# Side chains at the interface of a minibinder and tail fiber assembly protein p37

The target, p37 from Enterobacteriaceae (possibly a single domain of it): MVKRIYTADEQQQQAESQKVALLSEAESVIQPLERAVRLNMAMDEERTRLESWERYSVLVSRVDTANPEWPQKPE

The starting binder, a 73-residue miniprotein: SLLMIKIIIHTIINLSKKNPKIKKEAKKLYKKVEKRGASEKDRKALKKLIKKLAKKMNVPQNLIQQLRALLPS

The site was a largely helical stretch of the target, running from D9 to E27. Acidic and polar residues, including Q13, E16, S17 and S24, lay alongside the hydrophobic V20 and L23. The binder met this surface with its first and fourth helices and the loop after helix 1.

All structures and binding effects described here were inferred by computation, not observed. Each mutant was built on the best design so far, called the baseline, and compared with it.

## Helix 1, helix 4 and the target's hydrophobic residues

The first mutant carried L3F in binder helix 1, where the leucine had no steady contact with the target. Its predicted binding far outperformed that of the starting design, and it became the baseline. The new phenylalanine packed against target L23 and S61. The larger, flat ring probably reached hydrophobic surface that leucine had left uncovered.

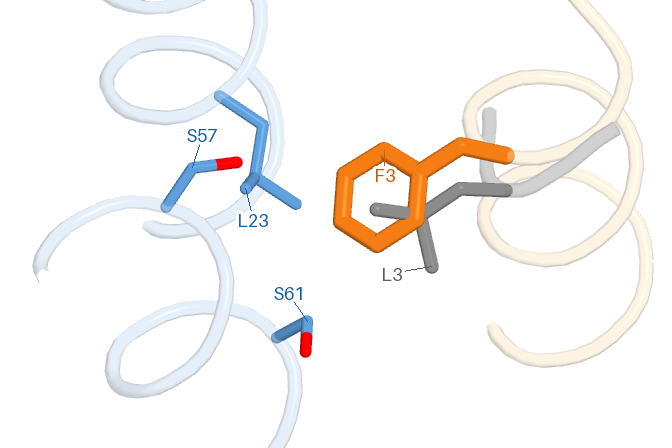
The L3F swap near target L23, S57 and S61, with the old side chain in gray, the new one in orange and target residues in blue. Dashes in these pictures mark polar contacts in a single prediction; the description keeps to bonds found in a majority of the models.

L67D changed a leucine in binder helix 4 that only grazed target V20. The prediction was a worse binder, and the swap was dropped. The aspartate made no steady contact, and the binder adopted a different pose. A charge may have been poorly tolerated beside a hydrophobic patch, or the leucine may have supported the binder's own fold.

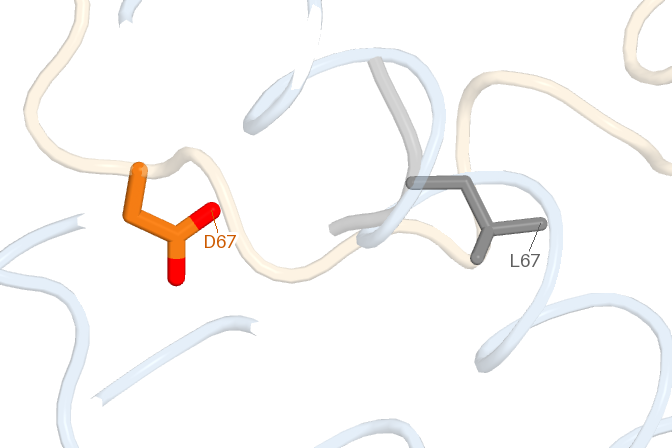
The L67D swap, with the earlier binder superimposed on the mutant's pose and no target residue near enough to draw.

K17L was paired with L67A. Binder K17, in the loop after helix 1, formed a salt bridge with target D9 and a hydrogen bond with Q12, while L67 brushed target V20. With both swaps, affinity was predicted to fall sharply, and neither was kept. The complex could not be modelled reliably. Leucine cannot make the lysine's polar bonds, and alanine fills less space than leucine, so either change could have been responsible.

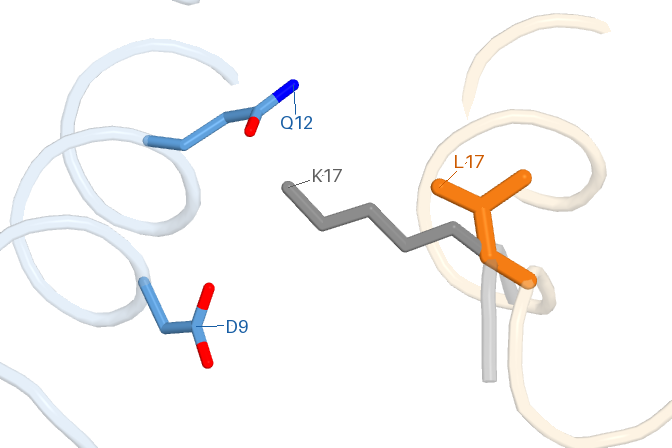
The K17L swap, shown with target D9 and Q12.

Next came S1T with T11H. Binder S1 lay in faint contact with target E27, and T11, in helix 1, packed against target E16 and hydrogen-bonded to it. In predicted binding, the advantage went to the baseline by a wide margin. No dependable pose emerged. A histidine ring may have been too bulky for the threonine's place, although the terminal swap could also have contributed.

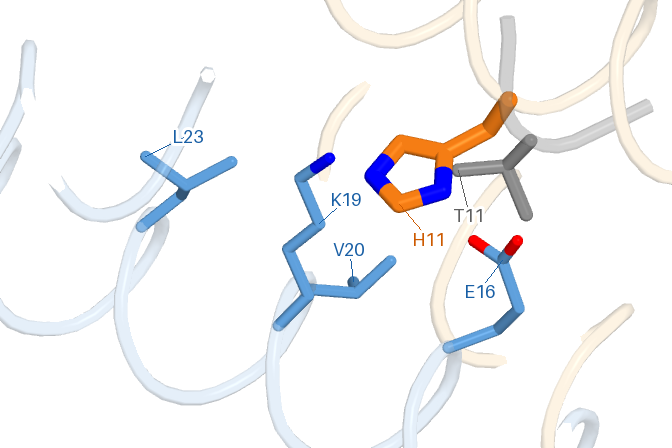
The T11H swap, shown with target E16, K19, V20 and L23.

## Helix 2 and the region around helix 4

K31R replaced a lysine in binder helix 2 that had no stable contact with the target. Predicted binding was essentially preserved, and the baseline stayed as it was. The arginine also remained out of contact, so this exchange of one positive side chain for another probably had little to act on.

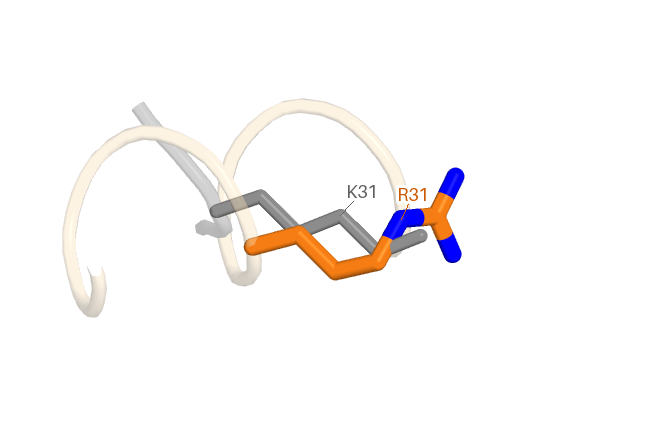
The K31R swap, with no target residue close enough to show.

Another mutant combined P60Q and L70N. Binder P60, in the loop before helix 4, rested against target Q13, and L70, within that helix, packed on target V20 and S24. The modelled interaction gained strength over the baseline, and both swaps were carried forward.

Binder Q60 still packed against target Q13 and added a backbone hydrogen bond to it, while N70 hydrogen-bonded to target S24. Binder M4 and L63 picked up packing on target S24 and Q13, respectively. In exchange, binder F3 and I7 lost touch with target S61, and T11 lost its hydrogen bond to target E16. Matching polar groups to polar partners plausibly helped, but the gain could not be assigned to either swap alone.

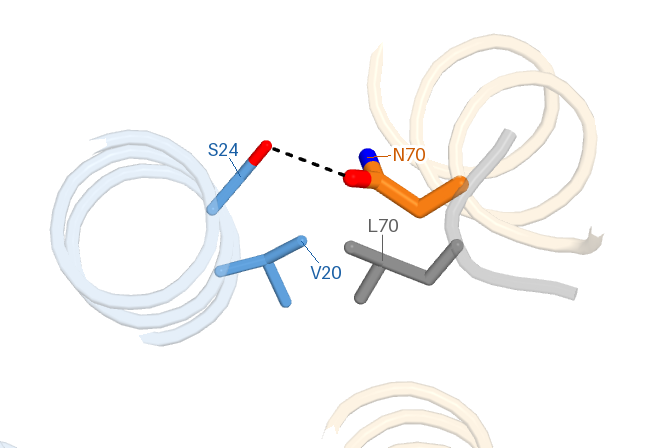
The L70N swap, shown with target V20 and S24.

## Helix 1 and the target's acidic residues

N14R altered an asparagine in binder helix 1 that packed against target E16 and hydrogen-bonded to it. The mutant was predicted to outperform the baseline and took its place. The arginine kept the packing and formed a salt bridge with E16. That charge pair apparently outweighed two costs: the arginine lay close to the target's positive K19, and binder K17 lost its hydrogen bond to target Q12.

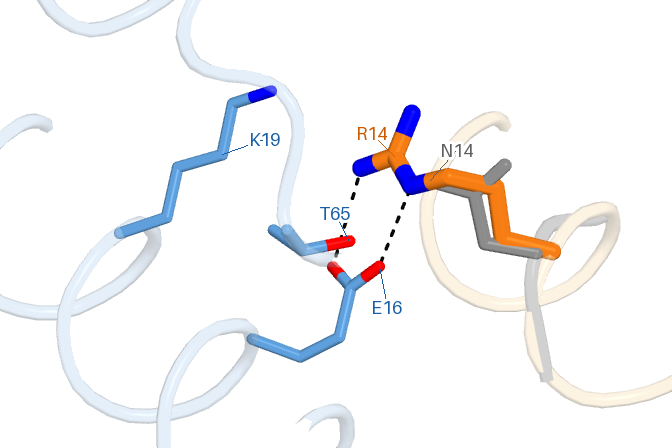
The N14R swap, shown with target E16, K19 and T65.

S1M was tried with L15F. In this baseline, binder S1 hydrogen-bonded to target E27, and L15, in helix 1, lay against target Q13. The computed result was a much worse binder, so both swaps were discarded.

The methionine merely grazed target Q31, while the phenylalanine spread across target Q12, Q13 and E16. Binder T11 regained its hydrogen bond to target E16, and Q60 gained contacts with target E10. However, binder R14 stopped packing on E16 and moved away from target K19, and Q66 lost its bond to the backbone of target S17. The ring may have crowded its neighbors, or the loss of the serine's bond may have mattered. New contacts did not guarantee a better prediction.

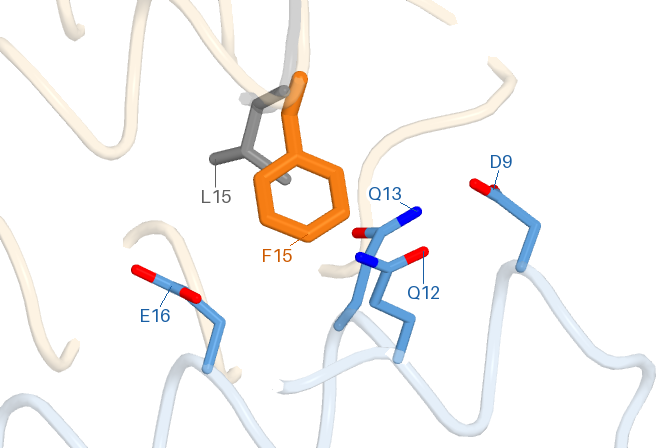
The L15F swap, shown with target D9, Q12, Q13 and E16.

S1E and R14P together replaced the binder serine bonded to target E27 and the arginine paired with target E16. Affinity was expected to drop steeply with this pair, which was not retained. The glutamate only skimmed target E27 and Q31, and the proline hardly reached E16. The salt bridge was gone, proline tends to disrupt helices, and the glutamate brought negative charge near E27. Any of these could have contributed.

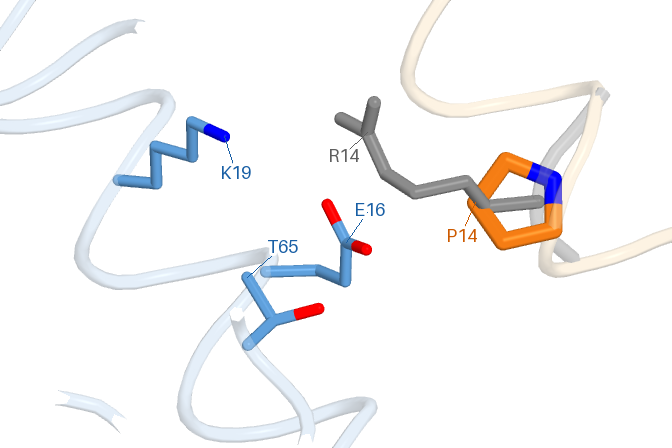
The R14P swap, shown with target E16, K19 and T65.

F3R and L15N changed two hydrophobic residues of binder helix 1. F3 now packed on target L23 and E27, and L15 on target Q13. The binding prediction strongly favored the baseline, which stood. The mutant could not be placed on the target with confidence. Losing the ring beside L23 was a plausible cause, given the L3F result, but asparagine could also have weakened the packing or the helix at position 15.

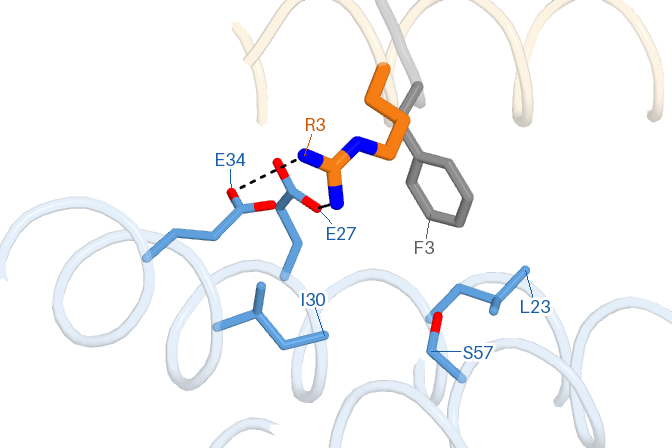
The F3R swap, shown with target L23, E27, I30, E34 and S57.

## Helix 2 and the contacts around target Q13 and S17

K23Q removed a charge from binder helix 2, at a position with no lasting target contact. Modelled binding stayed about the same, and the swap was not adopted. The glutamine made no steady contact either, which probably explained the indifference.

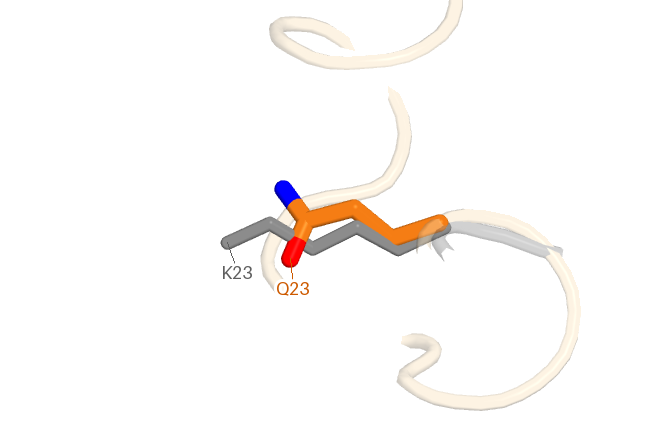
The K23Q swap, with no target residue within drawing range.

V59L came with Q66L. Binder V59, in the loop before helix 4, packed on target Q13. Q66, in the helix, packed on target S17 and V20 and hydrogen-bonded to both the side chain and backbone of S17. The interaction was predicted to be stronger than the baseline's, and this mutant became the new baseline.

Binder L59 made only slight contact with target Q13, while L66 packed on target S17 and A21. Binder N62 now supplied a hydrogen bond to S17, I8 packed on target V20, and Q60 bonded to the backbone of target E10. Binder L15 lost its packing on Q13. Leucine at 66 may have suited the small side chains of S17 and A21, with N62 meeting the serine's need for a polar partner.

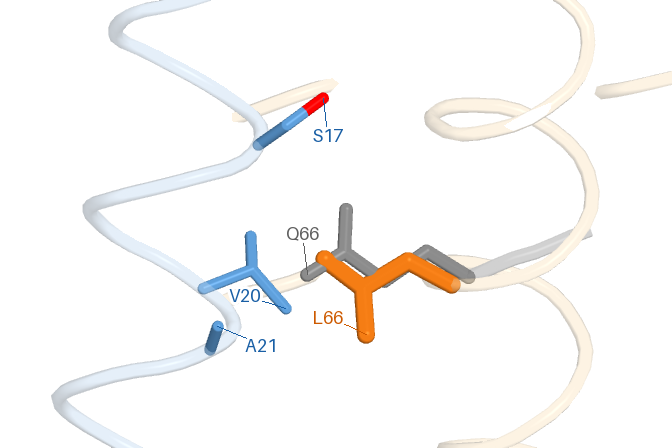
The Q66L swap, shown with target S17, V20 and A21.

R36Y replaced an arginine in binder helix 2 that made no consistent contact with the target. Predicted binding paralleled that of the baseline, which was retained. The tyrosine found no partner on the target, suggesting that an aromatic ring offered little unless it reached the interface.

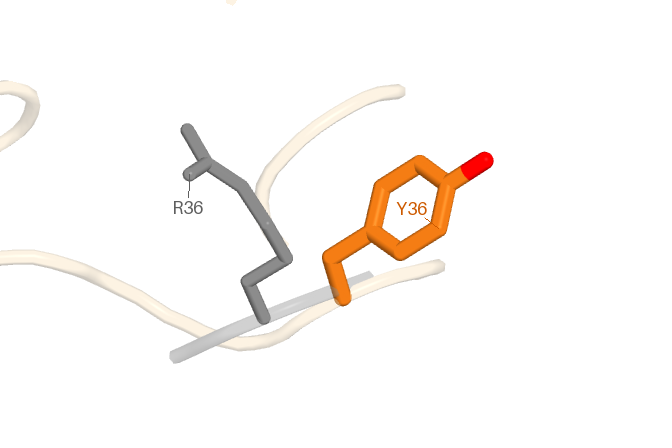
The R36Y swap, with no target residue near enough to appear.

N58I changed a binder loop residue whose backbone hydrogen-bonded to target Q13. The prediction showed no real change in binding, and the swap was left out. Isoleucine kept the same bond, although binder I8 lost its packing on target V20. Because the bond came from the main chain, the side chain probably mattered little.

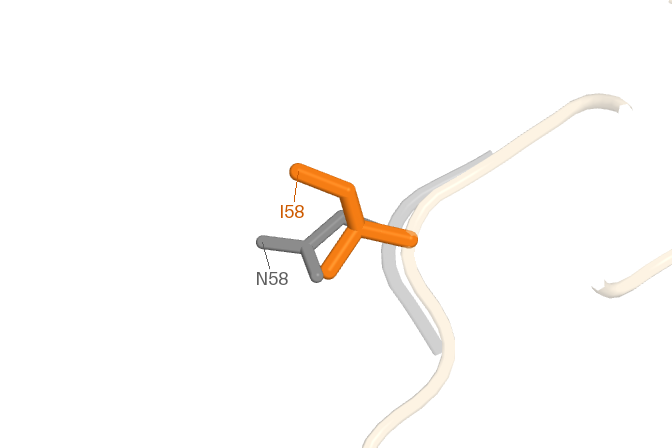
The N58I swap, with no target residue drawn.

K23Q returned alongside L59V. Binder K23 had no steady target contact, and L59 lightly touched target Q13. With these swaps, affinity was predicted to hold roughly steady, so the baseline remained.

Binder Q23 stayed out of contact, and V59 only grazed Q13. Binder L15 regained its packing on Q13, while I8 lost target V20 and Q60 lost its bond to target E10. Since K23Q had been neutral alone, restoring the valine seemed to cost little. This pointed to Q66L as the main source of the earlier paired gain.

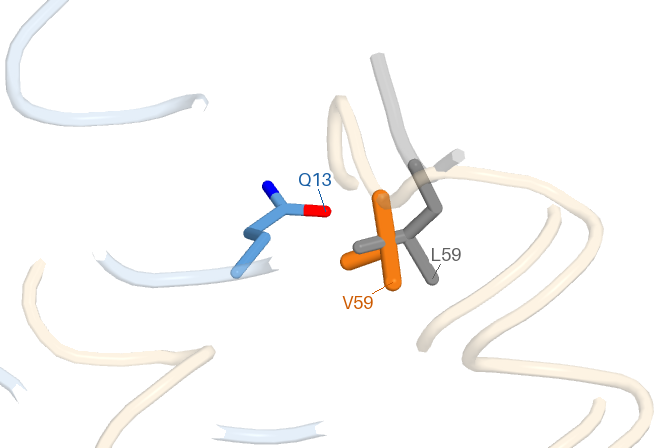
The L59V swap, shown with target Q13.

M4A was combined with L59H. Binder M4, in helix 1, packed across target L23, S24 and E27, whereas L59 just touched target Q13. In modelled binding, the baseline held a large advantage and was kept. The mutant yielded no trustworthy pose. Trimming methionine to alanine probably removed important packing, although the histidine's effect was never tested separately.

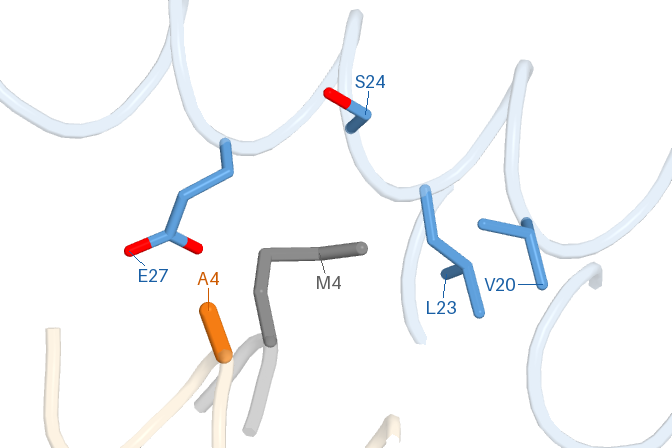
The M4A swap, with the mutant superimposed on the earlier design's pose, shown with target V20, L23, S24 and E27.

## The whole interface

The best design carried L3F, N14R, V59L, P60Q, Q66L and L70N. It was predicted to bind far better than the starting design, and its interface was modelled with confidence.

Its sequence was: SLFMIKIIIHTIIRLSKKNPKIKKEAKKLYKKVEKRGASEKDRKALKKLIKKLAKKMNLQQNLIQLLRANLPS

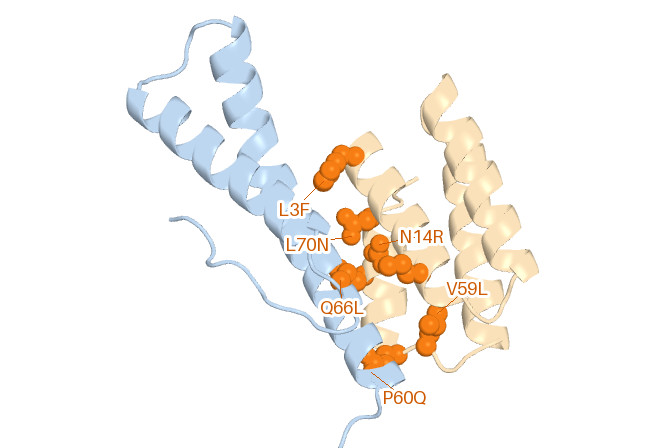
The final complex, with the target in pale blue, the binder in pale orange and the side chains that differ from the start as orange spheres.

The predictions favored hydrophobic side chains on binder helix 1, with F3, M4 and I7 covering target L23 and I8 against target V20. An aromatic ring at position 3 gave the largest gain from a single swap. Target E16 was well served by a positive arginine at binder position 14, with the compact T11 packed nearby.

Around helix 4, the predictions favored a mixture. Binder L63 and L66 packed along the target from Q13 to A21, while N62 and N70 hydrogen-bonded to target S17 and S24. Binder positions 58 and 60 held target Q13 through backbone bonds. The side chain at 58, the choice of valine or leucine at 59 and the tested positions in helix 2 mattered little.

The predictions argued against aspartate at binder position 67. Less certainly, because these swaps came in pairs, they also disfavored charge at 3, a small residue at 4, histidine at 11, proline at 14, and replacing L15 with phenylalanine or asparagine or K17 with leucine.